Fitting a small helical binder to an ESAT-6-like protein

This site on an ESAT-6-like protein from Clostridium poses a problem of shape and charge. A binder must cover a long, largely hydrophobic strip of helix while accommodating the polar and charged side chains along it.

The target sequence: MASSKITITPQELTNSAGKFKRGSQTTAQLLSSLRSEVQRLESTWQGASQSAFFQKFDQLKKPLDEFVTVLDEINQQLTGVAKAMQDADNQIASKLR

The starting binder, 63 residues long: MSVKEKLDEAIEIAKEKGKEPAIEFLEKVKEEYEKEAEDEDNAIKAFPKILAVDNVIRKLRNH

Modelled complex:
């Protein structure tokens, strides 16, 4: 009989947590690179007609930084829970004979 | 109370009173976390705790 419920091991959860950490690091590096390019464009541009472009780009800083932070938070939550799961599994196996 | 503390409490209940009261306790903890997860501001913290509680319920049932 088919089942749709989610079951996950502490090891699988730890692996998932690692993906969010690497995702956070990769995204932070990409954002840094793009911000450096925008800064270069801003420093070489002559005239005032561009200010709307850079204002729009500045509006993205906070939500994109928050996204990176959320990925780190997901990593931290999954890692901590995976450890608690493993500890509980060990205690059941060893202490509830 | 952290999820670790809740799981530790369930294991103590299982040692003292048996697995059925421990599972009953964890089902109530799960309901609390499911309600917490309904708030989008808490969902990231709550969802993994639900996974941990389900894992321990399963392990106790199969022990």
């Amino acid at each position: 009989m088919a089942s749709s419920k989610i079951t996950i091991t502490p090891q699988e959860l730890t692996n998932s947590a690692g993906k969010f950490k690497r995702g956070s690091q990769t995204t932070a590096q990409l954002l840094s690179s793009l911000r450096s390019e925008v800064q270069r464009l801003e420093s070489t541009w002559q005239g005032a007609s561009q200010s709307a472009f850079f204002q729009k780009f500045d509006q993205l800083k906070k939500p994109l930084d928050e996204f990176v932070t959320v990925l780190d938070e997901i990593n931290q939550q999954l890692t901590g829970v995976a450890k608690a799961m493993q500890d509980a599994d060990n205690q059941i196996a060893s202490k509830l004979r | 109370m952290s999820v670790k503390e809740k799981l530790d409490e369930a294991i103590e209940i299982a040692k003292e009173k048996g697995k059925e009261p421990a599972i009953e306790f964890l089902e109530k903890v799960k309901e609390e976390y499911e309600k917490e997860a309904e708030d989008e501001d808490n969902a990231i913290k709550a969802f993994p705790k639900i996974l941990a509680v389900d894992n321990v319920i399963r392990k106790l049932r199969n022990h």

All structures and binding outcomes here are computed predictions, not measurements.

The binder meets the target with its first helix, including positions 4 to 15, and its third, including positions 44 to 60. Below, substituted residues always belong to the binder, and the residues they touch belong to the target. Each design is compared with the best so far, the working design, and only improvements carry forward.

Problem: Ala52, in the third helix, rests against target Met85. Would A52R help or hurt?

Solution: Neither, really, in the prediction, so alanine stays. Arg52 lies against Ala84 instead, and contacts gained elsewhere may offset those lost by binder Leu7 and Asp8.

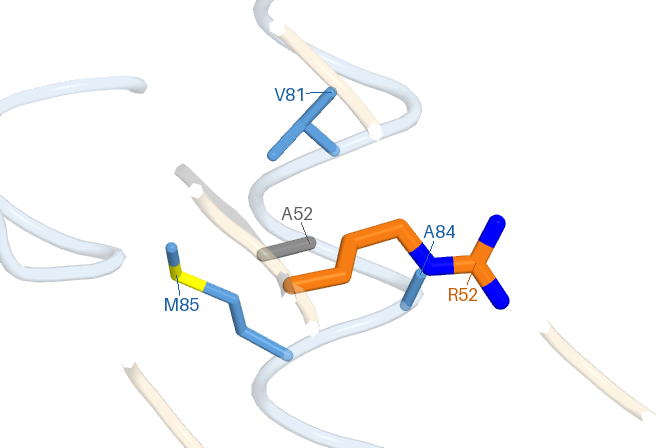
A52R beside target Ala84 and Met85, with the old side chain gray, the new one orange and target residues blue. The close-ups each come from a single predicted structure, whose polar contacts are dashed; only those that persist from model to model count as bonds in the text.

Problem: Leu7 touches target Ala84 and Ala88, while Asp54 has no steady partner. Does L7F with D54N make binding tighter, looser or the same?

Solution: Tighter, as modelled, and both join the working design. Phe7 also reaches Met85, and binder Val56 now meets Ala88. The ring plausibly covers the small alanines better, though Asn54, still without a partner, may contribute.

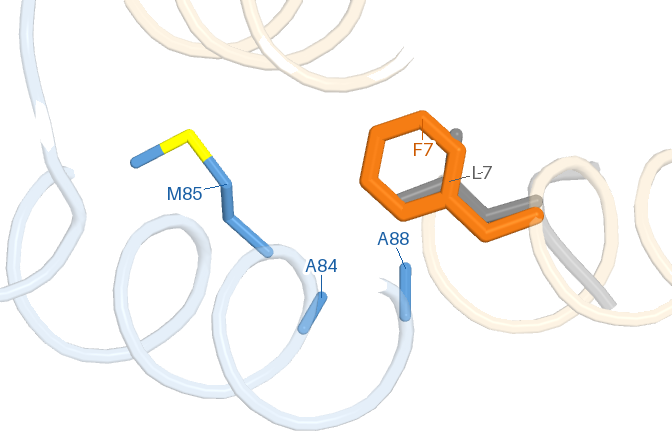
L7F beside target Ala84, Met85 and Ala88.

Problem: Leu51 grazes target Ile8 and Leu13, and Ala52 sits on Met85. Is L51A with A52I worth synthesizing for tighter binding?

Solution: No, it is predicted to bind worse. Ala51 only brushes Ile8 and Met85, while Ile52 trades Met85 for Ala84. Moving bulk from one position to the next may spoil the fit.

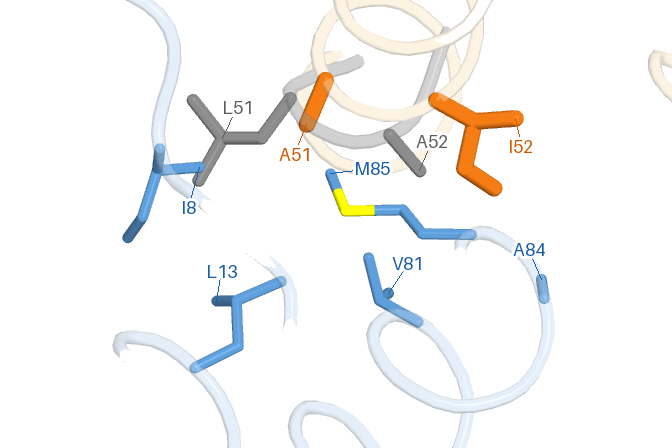
L51A and A52I near target Ile8, Leu13, Ala84 and Met85.

Problem: Pro48 contacts target Leu78 and Val81, Lys49 skims Val81, Val56 meets Ala88, and Leu60 meets Ile92. Do P48K, K49Q, V56A and L60P undermine the working design?

Solution: Yes, predicted binding is far worse. No reliable bound arrangement emerges, so there are no contacts to read. One suspect is Pro60, since proline lacks the backbone hydrogen that helps hold a helix together.

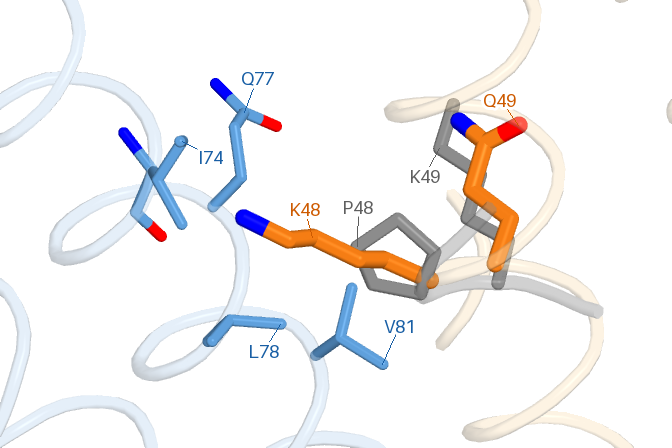
P48K and K49Q, laid onto the earlier pose, near target Leu78 and Val81.

Problem: Asn55, in the third helix, leans on target Met85. Does N55Y leave binding intact?

Solution: Yes, and predicted binding improves, so it is kept. Tyr55 retains Met85, reaches Thr9 and Pro10, and hydrogen bonds to Asp89. Tyrosine seems suited to this mixed surface, with a ring that bridges two target segments and a hydroxyl for the carboxylate.

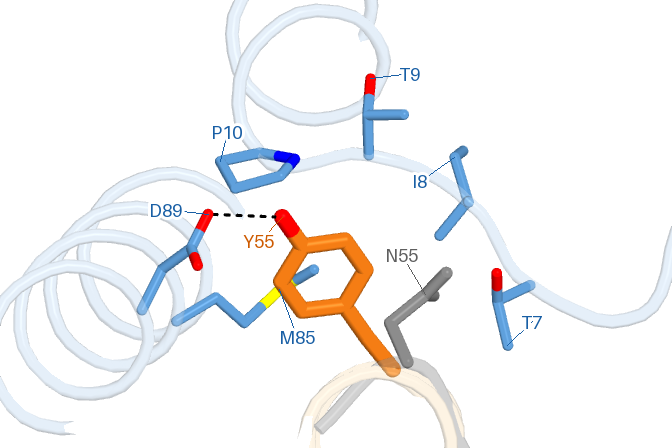
N55Y among target Thr9, Pro10, Met85 and Asp89.

Problem: Ala52 touches target Met85, and Arg58 lies against Thr7 in a target loop. Would A52S with R58A help or hurt?

Solution: Computed binding is about the same, and neither is kept. Ser52 holds on to Met85, probably because it is small. Ala58 nearly loses Thr7, suggesting that this contact matters little.

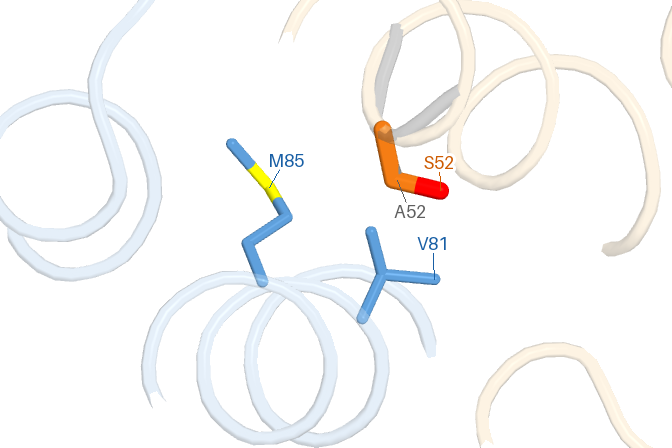
A52S beside target Val81 and Met85.

Problem: Lys4 forms a salt bridge with target Asp87, Ala14 touches Leu96, Lys49 grazes Val81, and Tyr55 hydrogen bonds to Asp89. What is the verdict on K4Q, A14L, K49R and Y55F: tighter, looser or the same?

Solution: Looser, by prediction. Gln4 meets Ala84 without the salt bridge, and Phe55 keeps its packing without the hydrogen bond. Leu14 only brushes Ile92, as Arg49 does Val81. The lost polar bonds may matter, but no single cause is isolated.

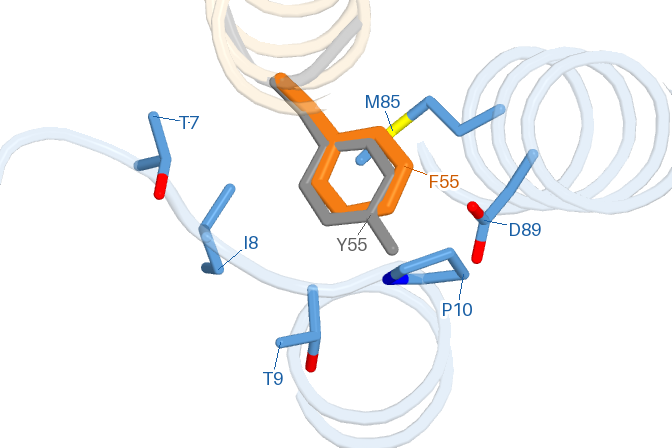
Y55F among target Thr9, Pro10, Met85 and Asp89.

Problem: Ala14, in the first helix, sits against target Leu96. Is A14K worth making for tighter binding?

Solution: No, expected binding is far worse. Lys14 still touches Leu96, but binder Lys4 loses its salt bridge and binder Ile11 loses Ile92. A long, positive side chain near target Lys95 may unsettle the helix's fit.

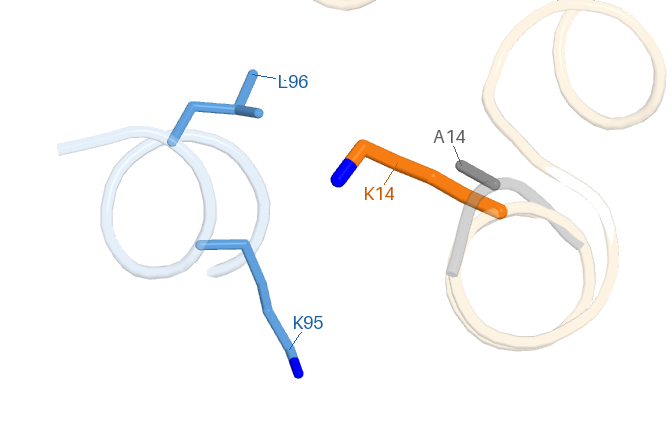
A14K beside target Lys95 and Leu96.

Problem: Lys4 and Lys59 pair with target Asp87 and Asp89 respectively, Leu51 touches Ile8, and Ala52 touches Met85. Do K4M, L51M, A52P and K59R undermine the interface?

Solution: Yes, severely, in the model. Met51 keeps Ile8, Arg59 keeps its salt bridge, and Pro52 touches Val81 and Met85. However, Met4 exchanges a charge pair for contact with Lys83 and Ala84, and the proline may distort the third helix, where binder Ile44 and Pro48 lose contacts.

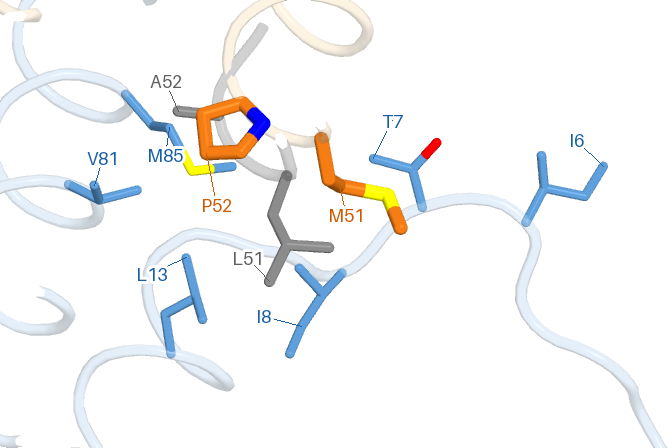
L51M and A52P near target Ile8, Val81 and Met85.

Problem: Lys59 forms a salt bridge with target Asp89. Does K59R alone leave binding intact?

Solution: Yes, predicted binding is essentially untouched, and lysine stays. Arg59 makes the same bridge, so either positive side chain appears to serve.

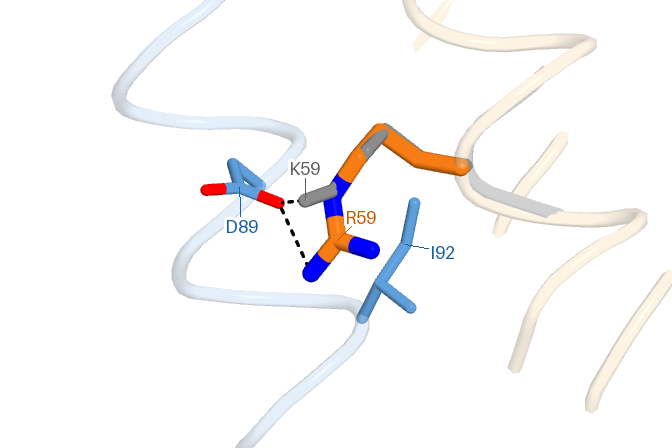
K59R beside target Asp89 and Ile92.

Problem: Tyr55 and Lys59 both engage target Asp89, by hydrogen bond and salt bridge respectively. Would Y55F with K59Y help or hurt?

Solution: They hurt predicted binding greatly. The binder shifts, putting Phe55 against Ile8, Leu13 and Leu78. Tyr59 hydrogen bonds to Asp89, but the first helix loses its links to target Asp87 and Gln91. The original pair probably helps hold the binder in register.

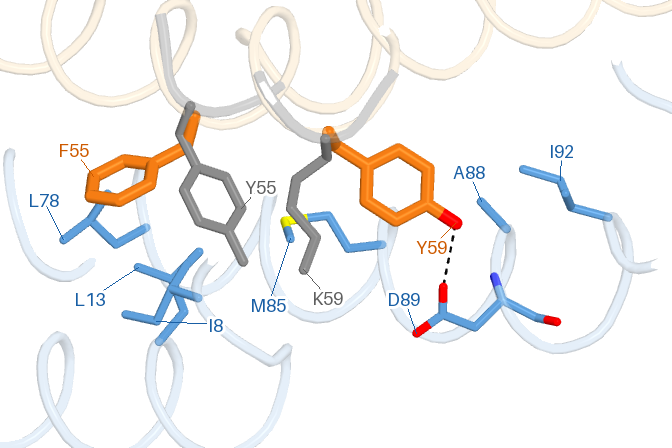
Y55F and K59Y near target Leu13, Leu78 and Asp89, with the old binder laid onto the new pose.

Problem: Lys15 lies along target Lys95 and Leu96. Is binding with K15N tighter, looser or the same?

Solution: About the same, as computed, so Lys15 remains. The shorter asparagine hardly reaches either residue, suggesting that these edge contacts add little.

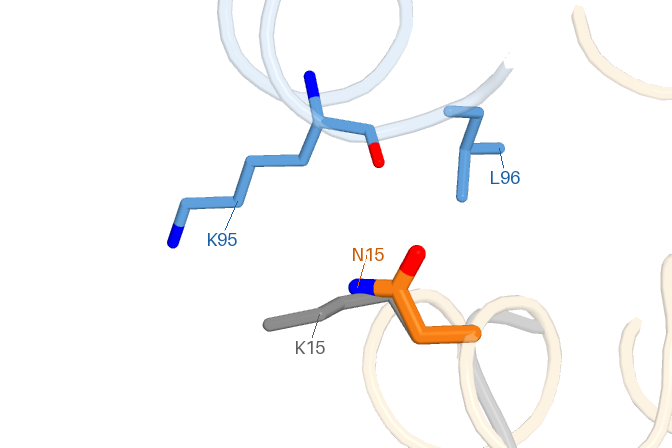
K15N beside target Lys95 and Leu96.

Problem: Pro48 touches target Leu78 and Val81, Leu51 meets Ile8, Arg58 meets Thr7, and Lys59 pairs with Asp89. Is a design with P48A, L51I, R58E and K59R worth synthesizing?

Solution: Likely yes. Predicted binding improves, and this becomes the working design. Ala48 contacts Gln77 and Val81, Ile51 moves to Leu13, and Glu58 and Arg59 keep the old partners. Binder Ile44 gains Gln77 and binder Ala52 gains Val81, although Lys4 loses its salt bridge. Together the substitutions may seat the third helix better.

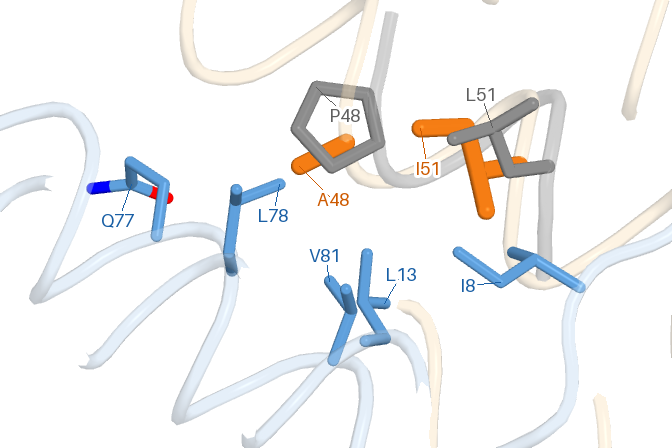
P48A and L51I near target Leu13, Gln77 and Val81.

Problem: Lys4 now skims target Ala84 and Asp87, Phe7 covers Ala84 and Ala88, Lys45 touches Gln77, and Ile51 touches Leu13. Do K4Y, F7Q, K45Q and I51M undermine this arrangement?

Solution: Yes, modelled binding falls sharply. Gln45 and Met51 keep their partners, and Tyr4 hydrogen bonds to the backbone of Gly80, but Gln7 scarcely reaches the alanines. Losing hydrophobic cover there is one plausible cause.

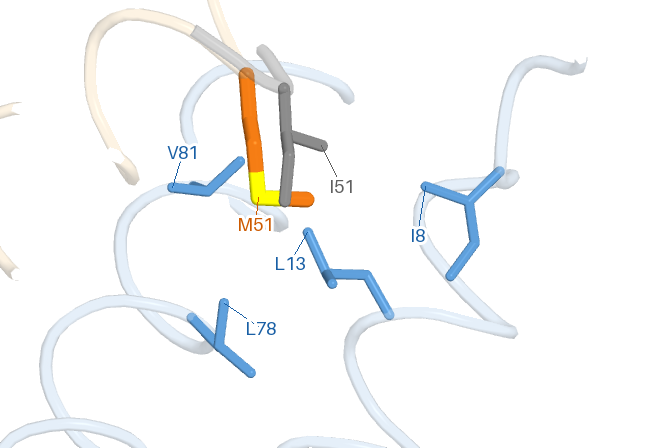
I51M near target Ile8, Leu13 and Val81.

Problem: Asp8 hydrogen bonds to target Gln91, Glu12 grazes Lys95, Lys49 grazes Val81, and Leu60 rests on Ile92. Do D8N, E12A, K49L and L60A leave binding intact?

Solution: No, they impair predicted binding. Asn8 keeps the hydrogen bond and Leu49 remains peripheral, but Ala12 has no steady partner and Ala60 nearly loses Ile92. Thinner packing and less negative charge near Lys95 could both contribute.

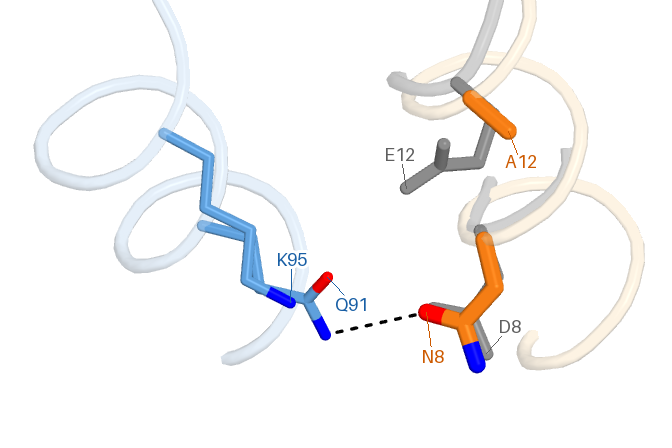
D8N and E12A beside target Gln91 and Lys95.

Problem: Phe7 covers target Ala84 and Ala88. His63, in the binder's terminal loop, touches Ile92 and Leu96 and hydrogen bonds to the latter's backbone. Would F7R with H63F help or hurt?

Solution: The prediction is that they hurt badly. Arg7 gains a salt bridge to Asp87 but leaves Ala84, and Phe63 keeps the packing without the hydrogen bond. The new charge pair apparently cannot repay the losses.

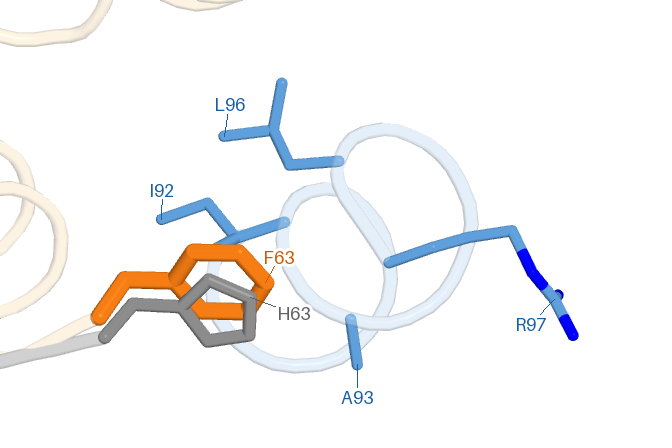
H63F beside target Ile92 and Leu96.

Problem: Phe7 and His63 sit as before, Ala46 has no steady partner, and Tyr55 spans target Thr9, Pro10, Met85 and Asp89. Do F7L, A46I, Y55G and H63Q make binding tighter, looser or the same?

Solution: Far looser, as predicted. Leu7 retains both alanines and Ile46 finds no partner, while Gly55 only brushes Thr7 and Met85, and Gln63 keeps just Ile92. Replacing a bridging ring with flexible glycine is probably part of the cost.

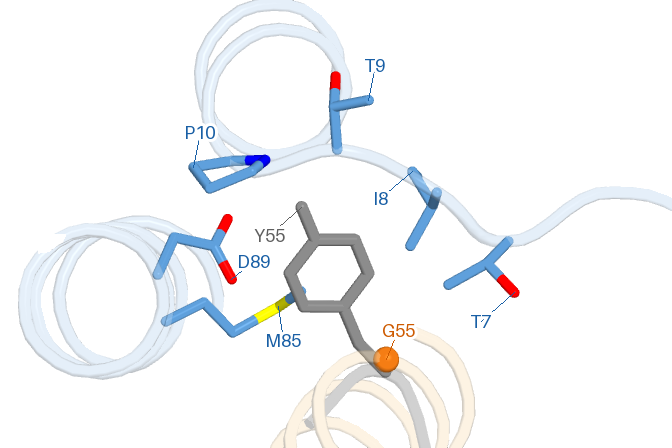
Y55G among target Thr7, Pro10, Met85 and Asp89.

The best design overall carries L7F, P48A, L51I, D54N, N55Y, R58E and K59R. It is predicted to bind far better than the start, with a confidently modelled interface.

Its sequence: MSVKEKFDEAIEIAKEKGKEPAIEFLEKVKEEYEKEAEDEDNAIKAFAKIIAVNYVIERLRNH

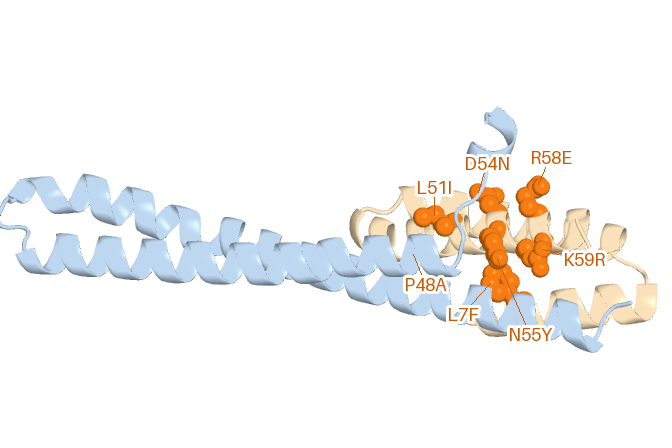
The final complex, with the target pale blue, the binder pale orange and side chains that differ from the start as orange spheres.

The predictions favor hydrophobic cover along the target helix, held in place by polar bonds. The clearest gain is binder Tyr55, which spans two target segments and bonds to Asp89, with lysine or arginine at 59 pairing with that same aspartate. Binder positions 14 and 52 are well served by alanine, although 52 also tolerates serine and arginine.

Evidence from grouped substitutions is less direct. It favors Phe7 over the target's alanines, Ala48 and Ile51 against Val81 and Leu13, Leu60 on Ile92, and His63 at the backbone of Leu96. The predictions argue against lysine at 14, and against designs that add prolines to the third helix, make position 7 polar or strip the hydroxyl or ring from Tyr55.